# Substitutions in a minibinder against a Vagococcus flavodoxin-like protein

The target was a flavodoxin-like fold domain-containing protein from Vagococcus.

Target sequence: MKTLVILSHPSANDSTTQQFFLRGAQALSDVTWHYLEEAYPDGQIDVEQEQTLLAEHDRIIFQFPMYWYSAPAFLKQWQDQVLNSDYLARWADKEFGIVVMMGVKEQAFRAGGREQFQLDELLRPYQAIAHHFNWTYLPVFPVYQFAYLSEDDQMKLLIAYQQYLTLTHNATIRERSLWLEQHLSDCFQAEDDYADVVKRAQLRLAANREQLDELHETLAMFQGGL

Starting binder sequence: MSFRKYFDDDGDLIVIFTDDDDGDETIKRIPKNDDDDDDDDNDERRDKAIALFNLVYFIKDLADYLDDNDIDLKDQVLGLIDDAKELYSKL

Predicted complex (target, then binder):
């Protein structure tokens, strides 16, 4: 599965938060990091190239800081110029998600909270785009007050981000095991000092999956195949 | 097994494993800026450390899953813990 991260940010190279997530994305082999303002510093979007990028990827992620309850203006320009209903068949069967950075606490985005709207309500236009193209709309990946998170919580968030980019939504223990086996292969080279222990860990992950599969099959047989 | 991690004042990643049986702690330091002074080497090592945290968090979730479902596969969890400890020793 190939993932395209479409990042819109006025100065992502100077954003500690965006550089932190860039490190996480760079460790993944099937993720394309597409920073729009860097690709088009003059604001002139190559529409045909962007439409080809969409066609080449299975999961599309919009990533941006929330400015005035929405994305930066350049992402809207990209949407207006690039998205085209003539491509419904060419862009079929995609997953679509949003990574949004916010400087406020989660509680602010609730009925009765300071912002008085749920985050999903503010992002509804993106869900409508996904519906129009018959894309699977993923749960939003919210990032609240990144700079105030502990280092432990920042690391947990980075791991969750990597999984959001490449793992199946609501993954079972089996699917997470498969994902981890591949991720270890992506991060550890076959020729390095880690190769033997990484391979052993992968074999244990596979053996565990097989034994859980056998146990599940045995339990289903005794329960009458319900 | 339990673990905790943090960045110290120098920006190094500190990982601490605690043995549940006797409380012994194993500490691994992953430098932010190694003597080699090559930023690509430090980035690669950091990527490996992140992958290792993915493994460690999975082991914990697997152990919890097995416990929650009364499945006795403790040897598999212990084997994965030993693998994670060996990977940490090499980083």
């Amino acid at each position: 599965m190939k993932t395209l991260v479409i990042l819109s940010h006025p100065s992502a190279n100077d954003s500690t938060t965006q550089q932190f997530f860039l490190r996480g994305a760079q460790a993944l082999s099937d993720v394309t990091w597409h920073y729009l303002e860097e690709a088009y510093p003059d604001g002139q979007i190559d529409v045909e190239q962007e439409q080809t990028l969409l066609a080449e990827h299975d999961r599309i992620i919009f990533q941006f800081p929330m400015y005035w309850y929405s994305a930066p203006a350049f992402l809207k320009q990209w949407q207006d110029q690039v998205l085209n209903s003539d491509y419904l068949a060419r862009w079929a069967d995609k997953e679509f998600g949003i990574v949004v950075m916010m400087g406020v606490k989660e509680q602010a985005f609730r009925a009765g909270g300071r912002e008085q709207f749920q985050l999903d309500e503010l992002l509804r236009p993106y869900q409508a785009i996904a519906h129009h193209f018959n894309w699977t709309y993923l749960p939003v990946f919210p990032v609240y007050q990144f700079a105030y998170l502990s280092e432990d919580d920042q690391m947990k968030l980075l791991i969750a981000y990597q999984q959001y980019l490449t793992l199946t939504h609501n993954a079972t223990i089996r699917e997470r095991s498969l994902w981890l086996e591949q991720h270890l292969s992506d991060c550890f080279q076959a020729e390095d000092d880690y190769a033997d222990v990484v391979k052993r860990a992968q074999l244990r992950l596979a053996a565990n999956r097989e034994q859980l599969d056998e146990l599940h099959e045995t339990l289903a047989m005794f329960q009458g195949g319900l | 097994m339990s673990f905790r991690k943090y960045f110290d004042d120098d920006g190094d990643l500190i990982v601490i494993f605690t043995d549940d049986d006797d409380g012994d702690e194993t500490i691994k330091r992953i430098p932010k800026n190694d003597d080699d002074d090559d930023d690509d080497d430090n980035d690669e090592r950091r990527d490996k450390a992140i992958a290792l945290f993915n493994l460690v968090y999975f082991i914990k979730d697997l152990a919890d899953y097995l416990d929650d479902n009364d499945i006795d596969l403790k040897d598999q969890v212990l084997g994965l813990i030993d693998d994670a400890k060996e990977l940490y020793s090499k980083l």

All structures and binding changes were computed predictions, not laboratory measurements.

## Design 1

The starting binder, the initial reference, received four substitutions: lysine 5 to arginine, lysine 48 to isoleucine, phenylalanine 53 to leucine and glutamine 76 to asparagine. The lysines had formed salt bridges with target Asp152 and Asp192, respectively. Phe53 had touched target Met155, and Gln76 had hydrogen-bonded to target Asn208 and Gln211.

The set seemed to hurt predicted binding severely. Binder Ile48 still lay against target Phe188 and Tyr194, and binder Leu53 added target Ile159, but both salt bridges disappeared and binder Asn76 barely reached its partners. The lost charge pairs were a plausible cause.

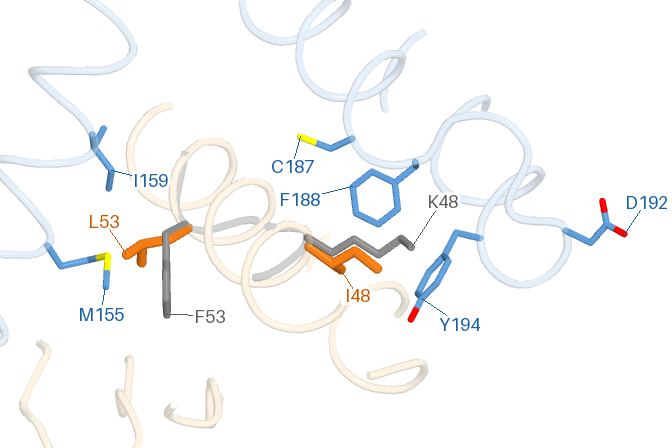
Binder substitutions lysine 48 to isoleucine and phenylalanine 53 to leucine near target Met155, Ile159, Phe188, Asp192 and Tyr194, with old side chains gray, new ones orange and target residues blue. Dashes in these pictures mark polar contacts in a single prediction; the text counts only contacts that most of the models share.

## Design 2

The binder substitutions were alanine 51 to valine, leucine 66 to methionine and leucine 91 to phenylalanine. The original residues had touched target Cys187, Leu212 (marginally) and Tyr194, respectively.

The predicted effect, judged against the reference, was a large reduction in binding. Binder Phe91 kept its partner, Met66 had none, and Val51 added target Leu184 and Phe188. Neighboring binder Asn54 lost target His183, suggesting that the branched valine had wedged the helices apart.

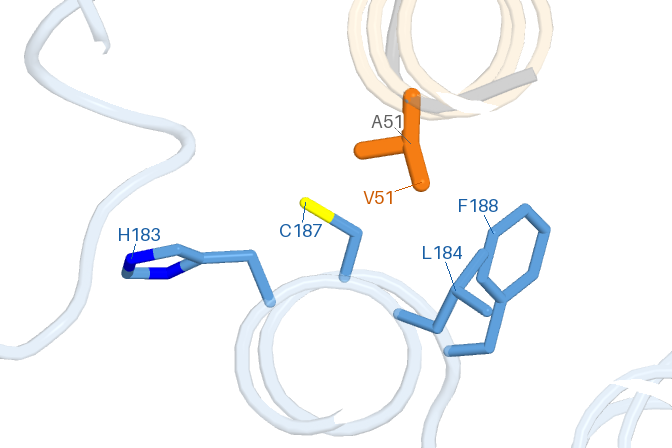
Binder alanine 51 to valine, with target His183, Leu184, Cys187 and Phe188.

## Design 3

This binder carried aspartate 8 to arginine, leucine 62 to lysine and glutamate 86 to arginine. Asp8 had grazed target Glu151, Leu62 had rested on target Asn208, and Glu86 had paired with target Arg200.

The computed call was strongly unfavorable. No reliable binding pose emerged, so new contacts could not be assessed. A partly buried charge at binder position 62 and repulsion between position 86 and target Arg200 were possible causes.

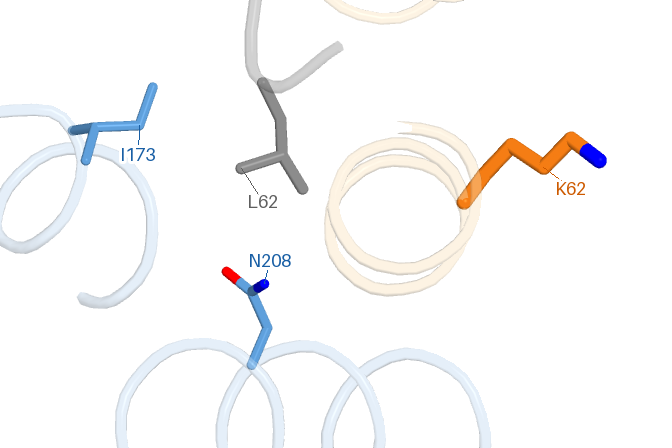
Binder leucine 62 to lysine, overlaid on the reference pose, with target Ile173 and Asn208.

## Design 4

Three substitutions fell in the binder's first helix: aspartate 43 to glutamate, arginine 46 to phenylalanine and asparagine 54 to histidine. Asp43 had paired with target Arg23, and Arg46 had lacked a stable partner. Asn54 had sat against target Ile159, Trp179 and His183, hydrogen-bonding to Gln162 and Gln163.

Predicted binding was enhanced, and this design became the reference. Binder His54 preserved those interactions and also packed against target Gln163. Binder Phe46 lay against target Arg23, while binder Glu43 held that arginine through a backbone hydrogen bond. A fuller fit at position 54 and removal of a positive charge near the arginine may both have helped.

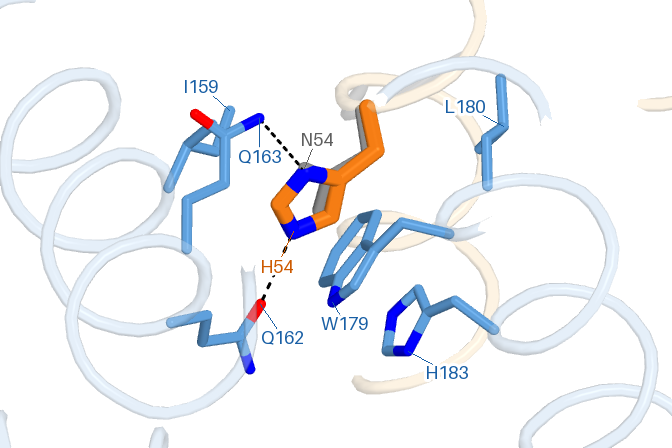
Binder asparagine 54 to histidine, with target Ile159, Gln162, Gln163, Trp179 and His183.

## Design 5

The binder substitutions were lysine 48 to alanine, phenylalanine 58 to isoleucine, leucine 80 to methionine and aspartate 83 to alanine. Phe58 had nestled among target Ile173, Arg176, Ser177, Leu180 and Leu205, and Leu80 against target Arg204 and Leu205. Lys48 had paired with target Asp192, and Asp83 with target Arg200 and Arg204.

Together they appeared to hurt modelled binding greatly. Binder Ile58 retained only target Arg176 and Leu180, binder Met80 shifted toward target Asn208, and the alanines could not form salt bridges. An underfilled pocket at position 58 probably contributed.

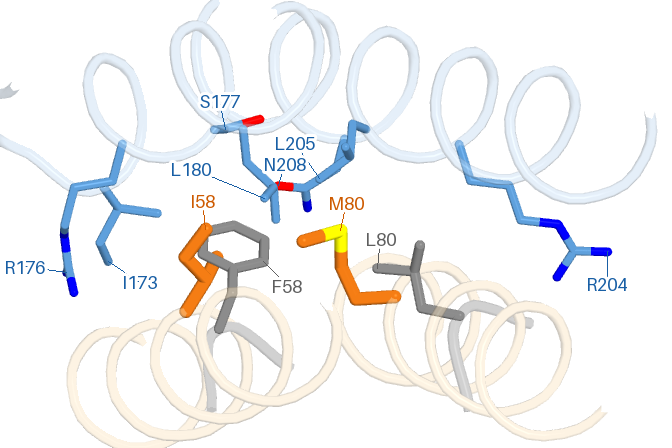
Binder phenylalanine 58 to isoleucine and leucine 80 to methionine, with target Ile173, Arg176, Leu180, Arg204, Leu205 and Asn208.

## Design 6

This binder carried aspartate 47 to isoleucine, phenylalanine 53 to glutamine and lysine 60 to asparagine. Asp47 had paired with target Arg23, Phe53 had brushed target Met155 and Ile159, and Lys60 had made no lasting contact.

The predicted effect on binding was neutral, and the reference was kept. Binder Ile47 touched target Ala27 and Cys187, binder Gln53 touched target Ile159, and binder Asn60 remained free. Binder Glu43 took over the salt bridge to target Arg23, possibly compensating.

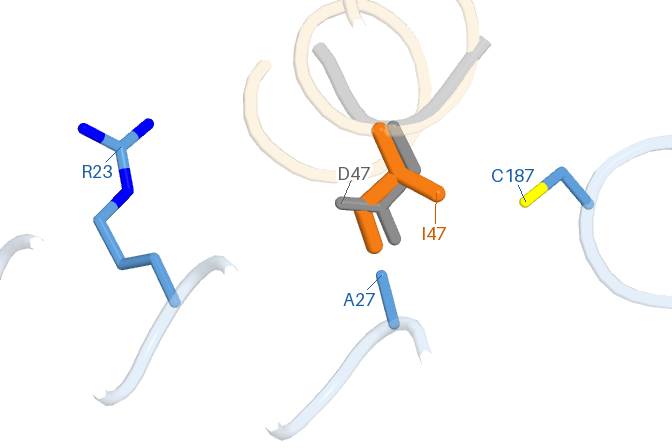
Binder aspartate 47 to isoleucine, with target Arg23, Ala27 and Cys187.

## Design 7

The binder substitutions were tyrosine 6 to arginine, phenylalanine 7 to arginine and glutamate 43 to aspartate. Both aromatic strand residues had touched target Glu151, with Phe7 also reaching target Phe20 and Met155. Glu43 had made a backbone hydrogen bond with target Arg23.

The computed call was neutral, leaving the reference unchanged. Binder Asp43 kept that bond, whereas neither new arginine engaged the target. The strand's aromatic contacts therefore looked dispensable.

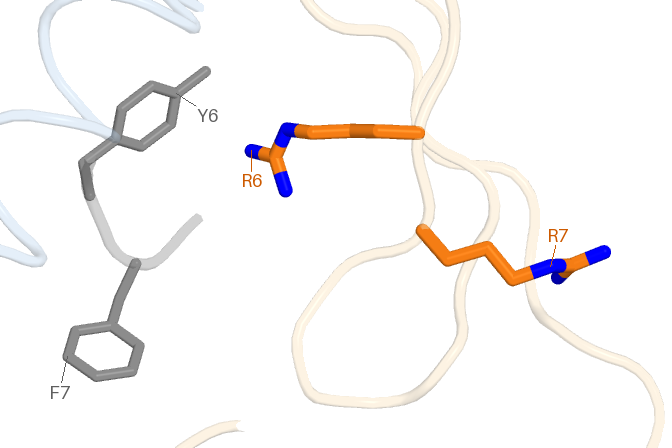
Binder tyrosine 6 to arginine and phenylalanine 7 to arginine, with the reference binder overlaid on the new pose and no target residue near enough to draw.

## Design 8

This binder combined phenylalanine 46 to arginine, phenylalanine 53 to tyrosine, histidine 54 to glutamine and leucine 66 to aspartate. Phe46 had covered target Arg23, and His54 had occupied the site by target Gln162, Gln163 and His183. Phe53 had grazed target Met155 and Ile159, and Leu66 target Leu212.

Predicted binding was sharply diminished. Binder Tyr53 packed more closely, but Asp66 made no contact, Gln54 lost target His183 despite keeping its hydrogen bonds, and binder Arg46 faced the like charge of target Arg23. Because the starting binder also had Arg46, repulsion was probably only part of the cause.

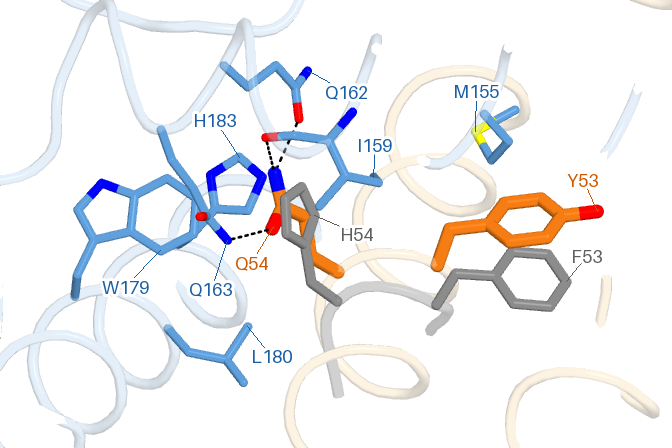
Binder histidine 54 to glutamine and phenylalanine 53 to tyrosine, with target Met155, Ile159, Gln162, Gln163, Trp179 and His183.

## Design 9

The binder substitutions were aspartate 8 to asparagine, aspartate 9 to lysine, glutamate 43 to lysine and tyrosine 57 to methionine. Asp8 and Glu43 had made backbone hydrogen bonds with target Glu151 and Arg23, respectively. Asp9 had sat near the like charge of target Glu151, and Tyr57 against target Lys156 and Ile159.

The set seemed not to matter for predicted binding and was not retained. Both backbone bonds survived, and binder Lys9 added another to target Glu151. Binder Met57 lost contact, so the tyrosine was either minor or its loss was offset.

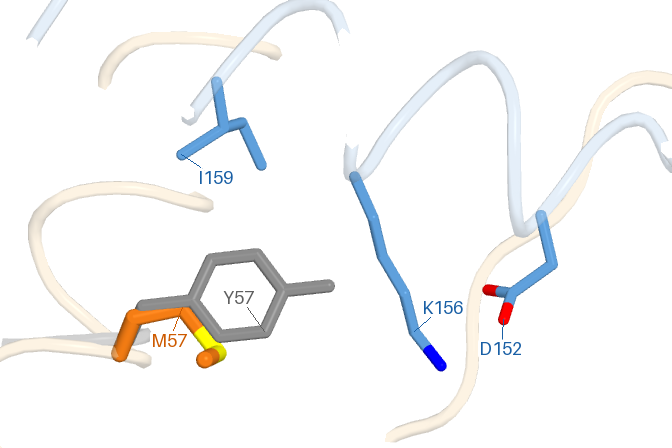
Binder tyrosine 57 to methionine, with target Asp152, Lys156 and Ile159.

## Design 10

This binder carried aspartate 8 to methionine, alanine 51 to isoleucine and glutamate 86 to arginine. Asp8 had hydrogen-bonded to target Glu151, Ala51 had faced target Cys187 and Phe188, and Glu86 had paired with target Arg200.

The predicted effect was a large reduction in binding. Binder Met8 lost the hydrogen bond, binder Ile51 added target His183 and Leu184, and binder Arg86 sat beside target Arg200. Crowding and charge repulsion were plausible, echoing designs 2 and 3.

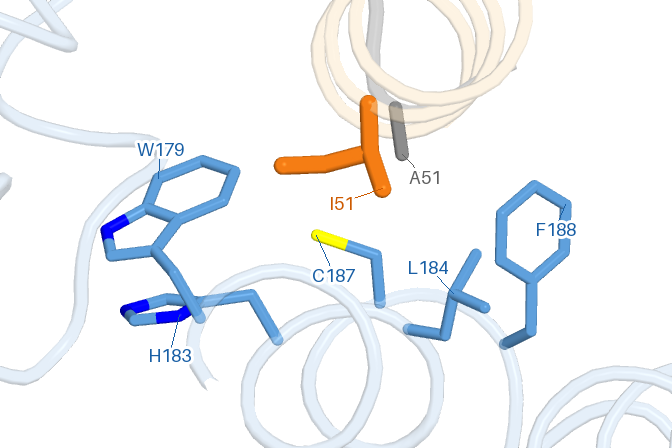
Binder alanine 51 to isoleucine, with target His183, Leu184, Cys187 and Phe188.

## Design 11

The binder substitutions were tyrosine 6 to arginine, glutamate 43 to glutamine, aspartate 61 to tryptophan and glycine 79 to tyrosine. The original residues had contacted target Glu151, Arg23, Arg176 (by a salt bridge) and Arg204 (faintly), respectively.

The computed call was unfavorable. Each replacement touched the same partner, and binder Trp61 added target Ile173. However, the salt bridges from binder positions 61 and 47 vanished, and the added aromatic packing apparently did not compensate.

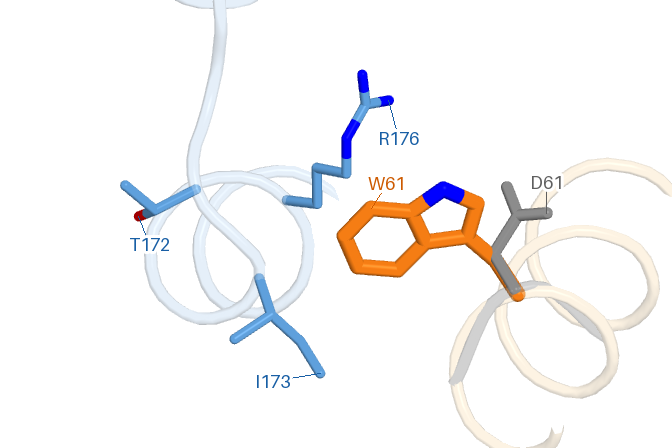
Binder aspartate 61 to tryptophan, with target Thr172, Ile173 and Arg176.

## Design 12

This binder combined aspartate 8 to histidine, histidine 54 to leucine, phenylalanine 58 to methionine and leucine 62 to glutamine. Asp8 had hydrogen-bonded to target Glu151, and His54 to target Gln162 and Gln163. Phe58 had filled the pocket by target Leu180, and Leu62 had touched target Asn208.

Modelled binding was greatly diminished, and the binder could not be placed with confidence. Leucine could not supply histidine's hydrogen bonds, nor methionine a rigid ring, so the central helix may have lost its anchors.

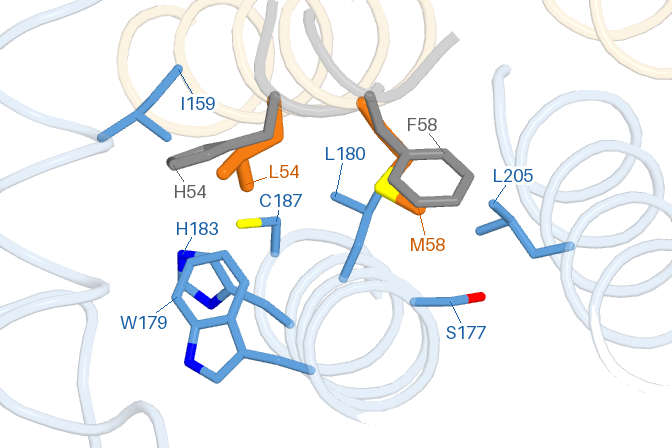
Binder histidine 54 to leucine and phenylalanine 58 to methionine, with target Ile159, Trp179, Leu180, His183 and Leu205.

## Design 13

The binder substitutions were leucine 13 to isoleucine, isoleucine 71 to arginine, glutamate 86 to histidine and lysine 90 to arginine. Leu13 had touched target Met155, and Ile71 target Leu212 and Leu215. Glu86 had paired with target Arg200, and Lys90 had lain along target Tyr194 and Val197.

The set seemed to hurt predicted binding badly. Binder Arg90 gained a salt bridge to target Asp196, but Ile13 and Arg71 made no stable contact, and His86 only hydrogen-bonded to target Arg200. Lost hydrophobic cover and the weaker pairing at position 86 probably outweighed the gain.

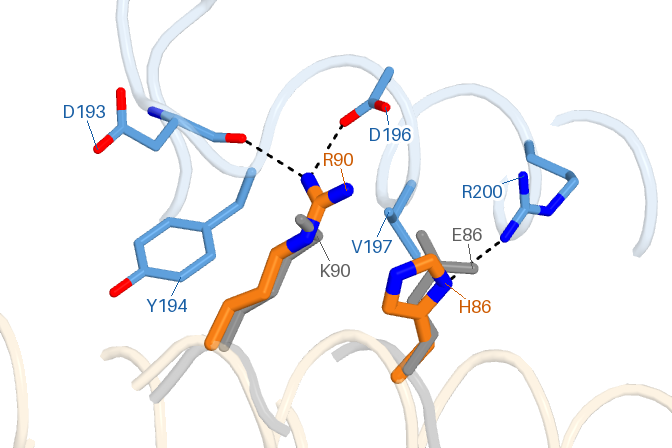
Binder lysine 90 to arginine and glutamate 86 to histidine, with target Asp193, Tyr194, Asp196, Val197 and Arg200.

## Design 14

This binder carried isoleucine 50 to leucine, glutamine 76 to asparagine, glycine 79 to alanine and aspartate 83 to leucine. Ile50 had touched target Met155 and Leu158. In the second helix, Gln76 had hydrogen-bonded to target Asn208 and Gln211, Gly79 had grazed target Arg204, and Asp83 had paired with target Arg200 and Arg204.

The predicted effect was an improvement in binding, and this design became the reference. Binder Leu50 kept its partners, Asn76 added a hydrogen bond to target Arg204, and Ala79 packed against that arginine. Binder Leu83 traded salt bridges for packing on target Arg200 and Ala201. Closer packing and the helix preference of alanine and leucine may have helped. Asn76 had made little contact in design 1, so its role probably depended on the accompanying substitutions.

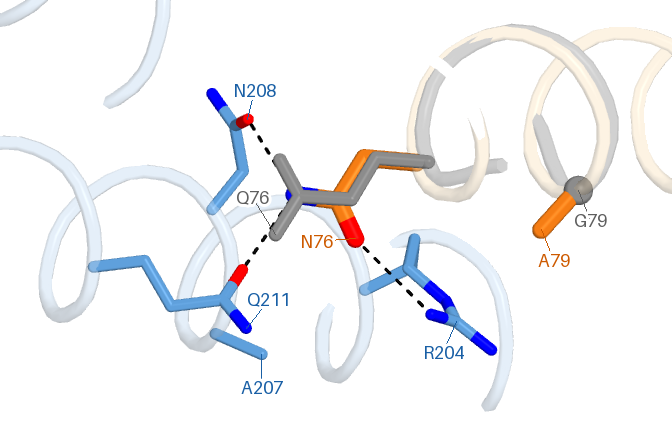
Binder glutamine 76 to asparagine and glycine 79 to alanine, with target Arg204, Ala207, Asn208 and Gln211.

## Design 15

The binder substitutions were lysine 5 to glutamine, lysine 32 to leucine and leucine 55 to phenylalanine. Lys5 had paired with target Asp152 and touched Met155, Lys32 had lacked a partner, and Leu55 had met target Leu180.

The computed call was unfavorable. Binder Gln5 lost the salt bridge, Leu32 stayed clear of the target, and Phe55 added target Ala201. The missing charge or extra bulk between the helices could have been responsible.

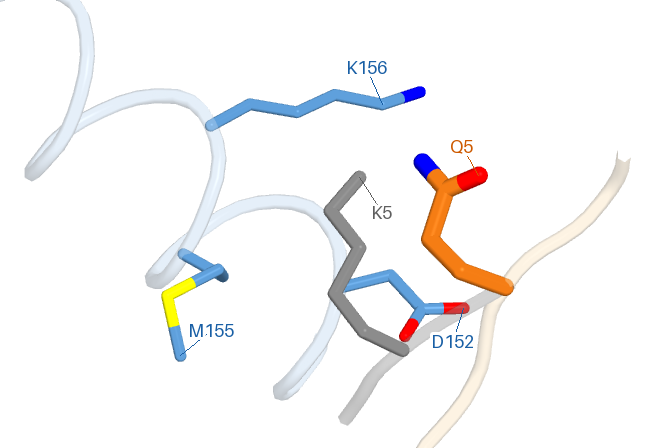
Binder lysine 5 to glutamine, with target Asp152, Met155 and Lys156.

## Design 16

This binder combined lysine 5 to glutamine, phenylalanine 46 to tyrosine and isoleucine 71 to leucine. Lys5 had paired with target Asp152, Phe46 had touched target Arg23 and Leu158, and Ile71 had covered target Leu212 and Leu215.

Predicted binding was diminished. Binder Gln5 again lacked the salt bridge, while Tyr46 lost target Leu158 and Leu71 lost target Leu212. The repeat implicated the charge at position 5 without isolating it.

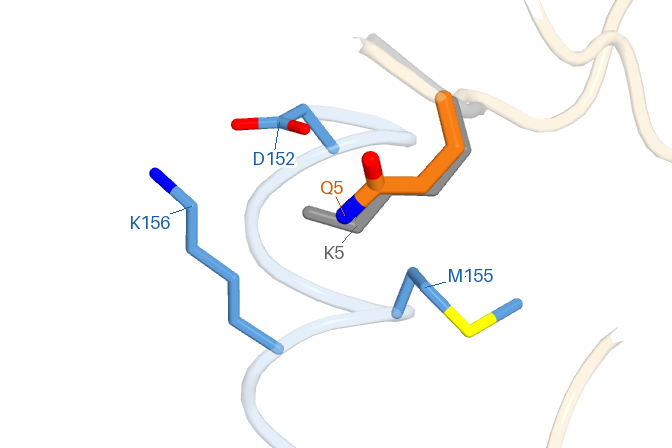
Binder lysine 5 to glutamine, beside target Asp152, Met155 and Lys156.

## Design 17

The binder substitutions were phenylalanine 7 to histidine, phenylalanine 58 to glutamine and glutamate 86 to glutamine. Phe7 had touched target Met155, Phe58 had filled the pocket by target Leu180, and Glu86 had paired with target Arg200.

They appeared to hurt modelled binding severely. Binder His7 lost contact, and Gln86 kept a hydrogen bond but no charge pair. Binder Gln58 bonded to the backbone of target Arg176 but no longer reached Ile173, Ser177 or Leu205. Since position 7 had tolerated arginine, the other substitutions were likelier causes.

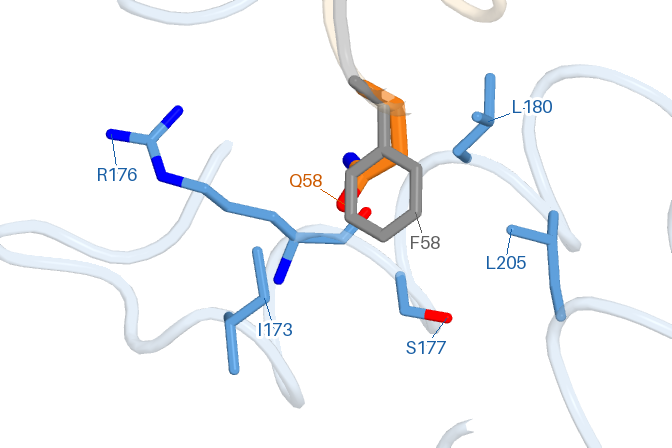
Binder phenylalanine 58 to glutamine, with target Ile173, Arg176, Ser177, Leu180 and Leu205.

## Design 18

This binder carried lysine 5 to arginine, leucine 50 to methionine, leucine 66 to isoleucine and leucine 73 to isoleucine. Lys5 had paired with target Asp152, and Leu50 had touched target Met155 and Leu158. Leu66 had grazed target Leu212, and Leu73 had rested on target Gln211 and Leu212.

The predicted effect was a large reduction in binding. Binder Arg5 and Ile73 kept their partners and Met50 added target Ile159, while Ile66 and binder Tyr65 lost target Leu212. These modest contact changes did not explain the size of the drop.

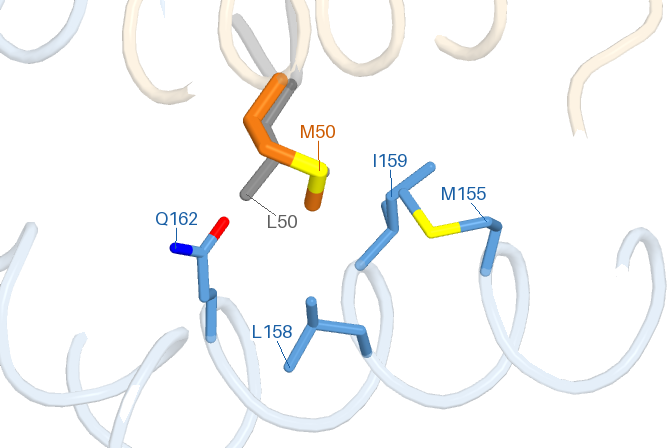
Binder leucine 50 to methionine, with target Met155, Leu158, Ile159 and Gln162.

## Final design and target preferences

Design 14 was the best overall, with a confidently modelled interface and predicted binding far better than the start. It retained Glu43, Phe46 and His54 from design 4 and added Leu50, Asn76, Ala79 and Leu83.

Final binder sequence: MSFRKYFDDDGDLIVIFTDDDDGDETIKRIPKNDDDDDDDDNEERFDKALALFHLVYFIKDLADYLDDNDIDLKDNVLALIDLAKELYSKL

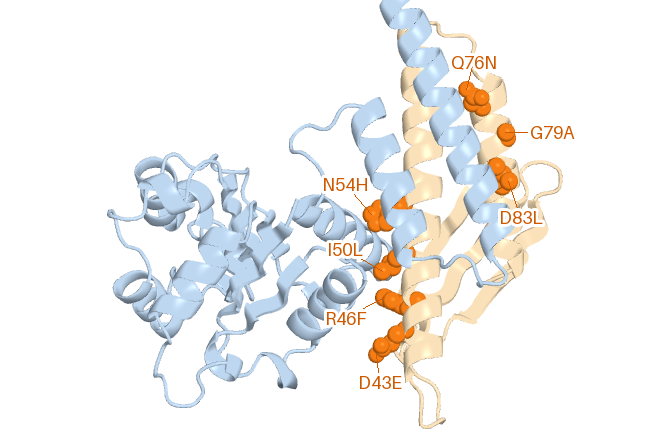
The final complex, with the target pale blue, the binder pale orange and side chains that differ from the start as orange spheres.

Because substitutions were always grouped, preferences at single positions remained inferences. In the binder's first helix, the predictions favored phenylalanine at 58 to fill the pocket around target Leu180, histidine at 54 to hydrogen-bond with target Gln162 and Gln163, a small residue at 51 against target Cys187, and phenylalanine at 46 over target Arg23. In the second helix, they favored Asn76, Ala79 and Leu83 together along the target helix from Arg200 to Gln211.

Around this core, the predictions favored binder Lys5 and Lys48 opposite target Asp152 and Asp192, and binder Asp61 and Glu86 opposite target Arg176 and Arg200. They also favored keeping binder Leu62, Leu66 and Ile71 near target Asn208, Leu212 and Leu215. Binder positions 6, 7, 43, 47 and 57 appeared more tolerant. The changes to avoid were added bulk at binder position 51, loss of the ring at 58, polar residues at 62 or 71, and loss of the negative charge at 86.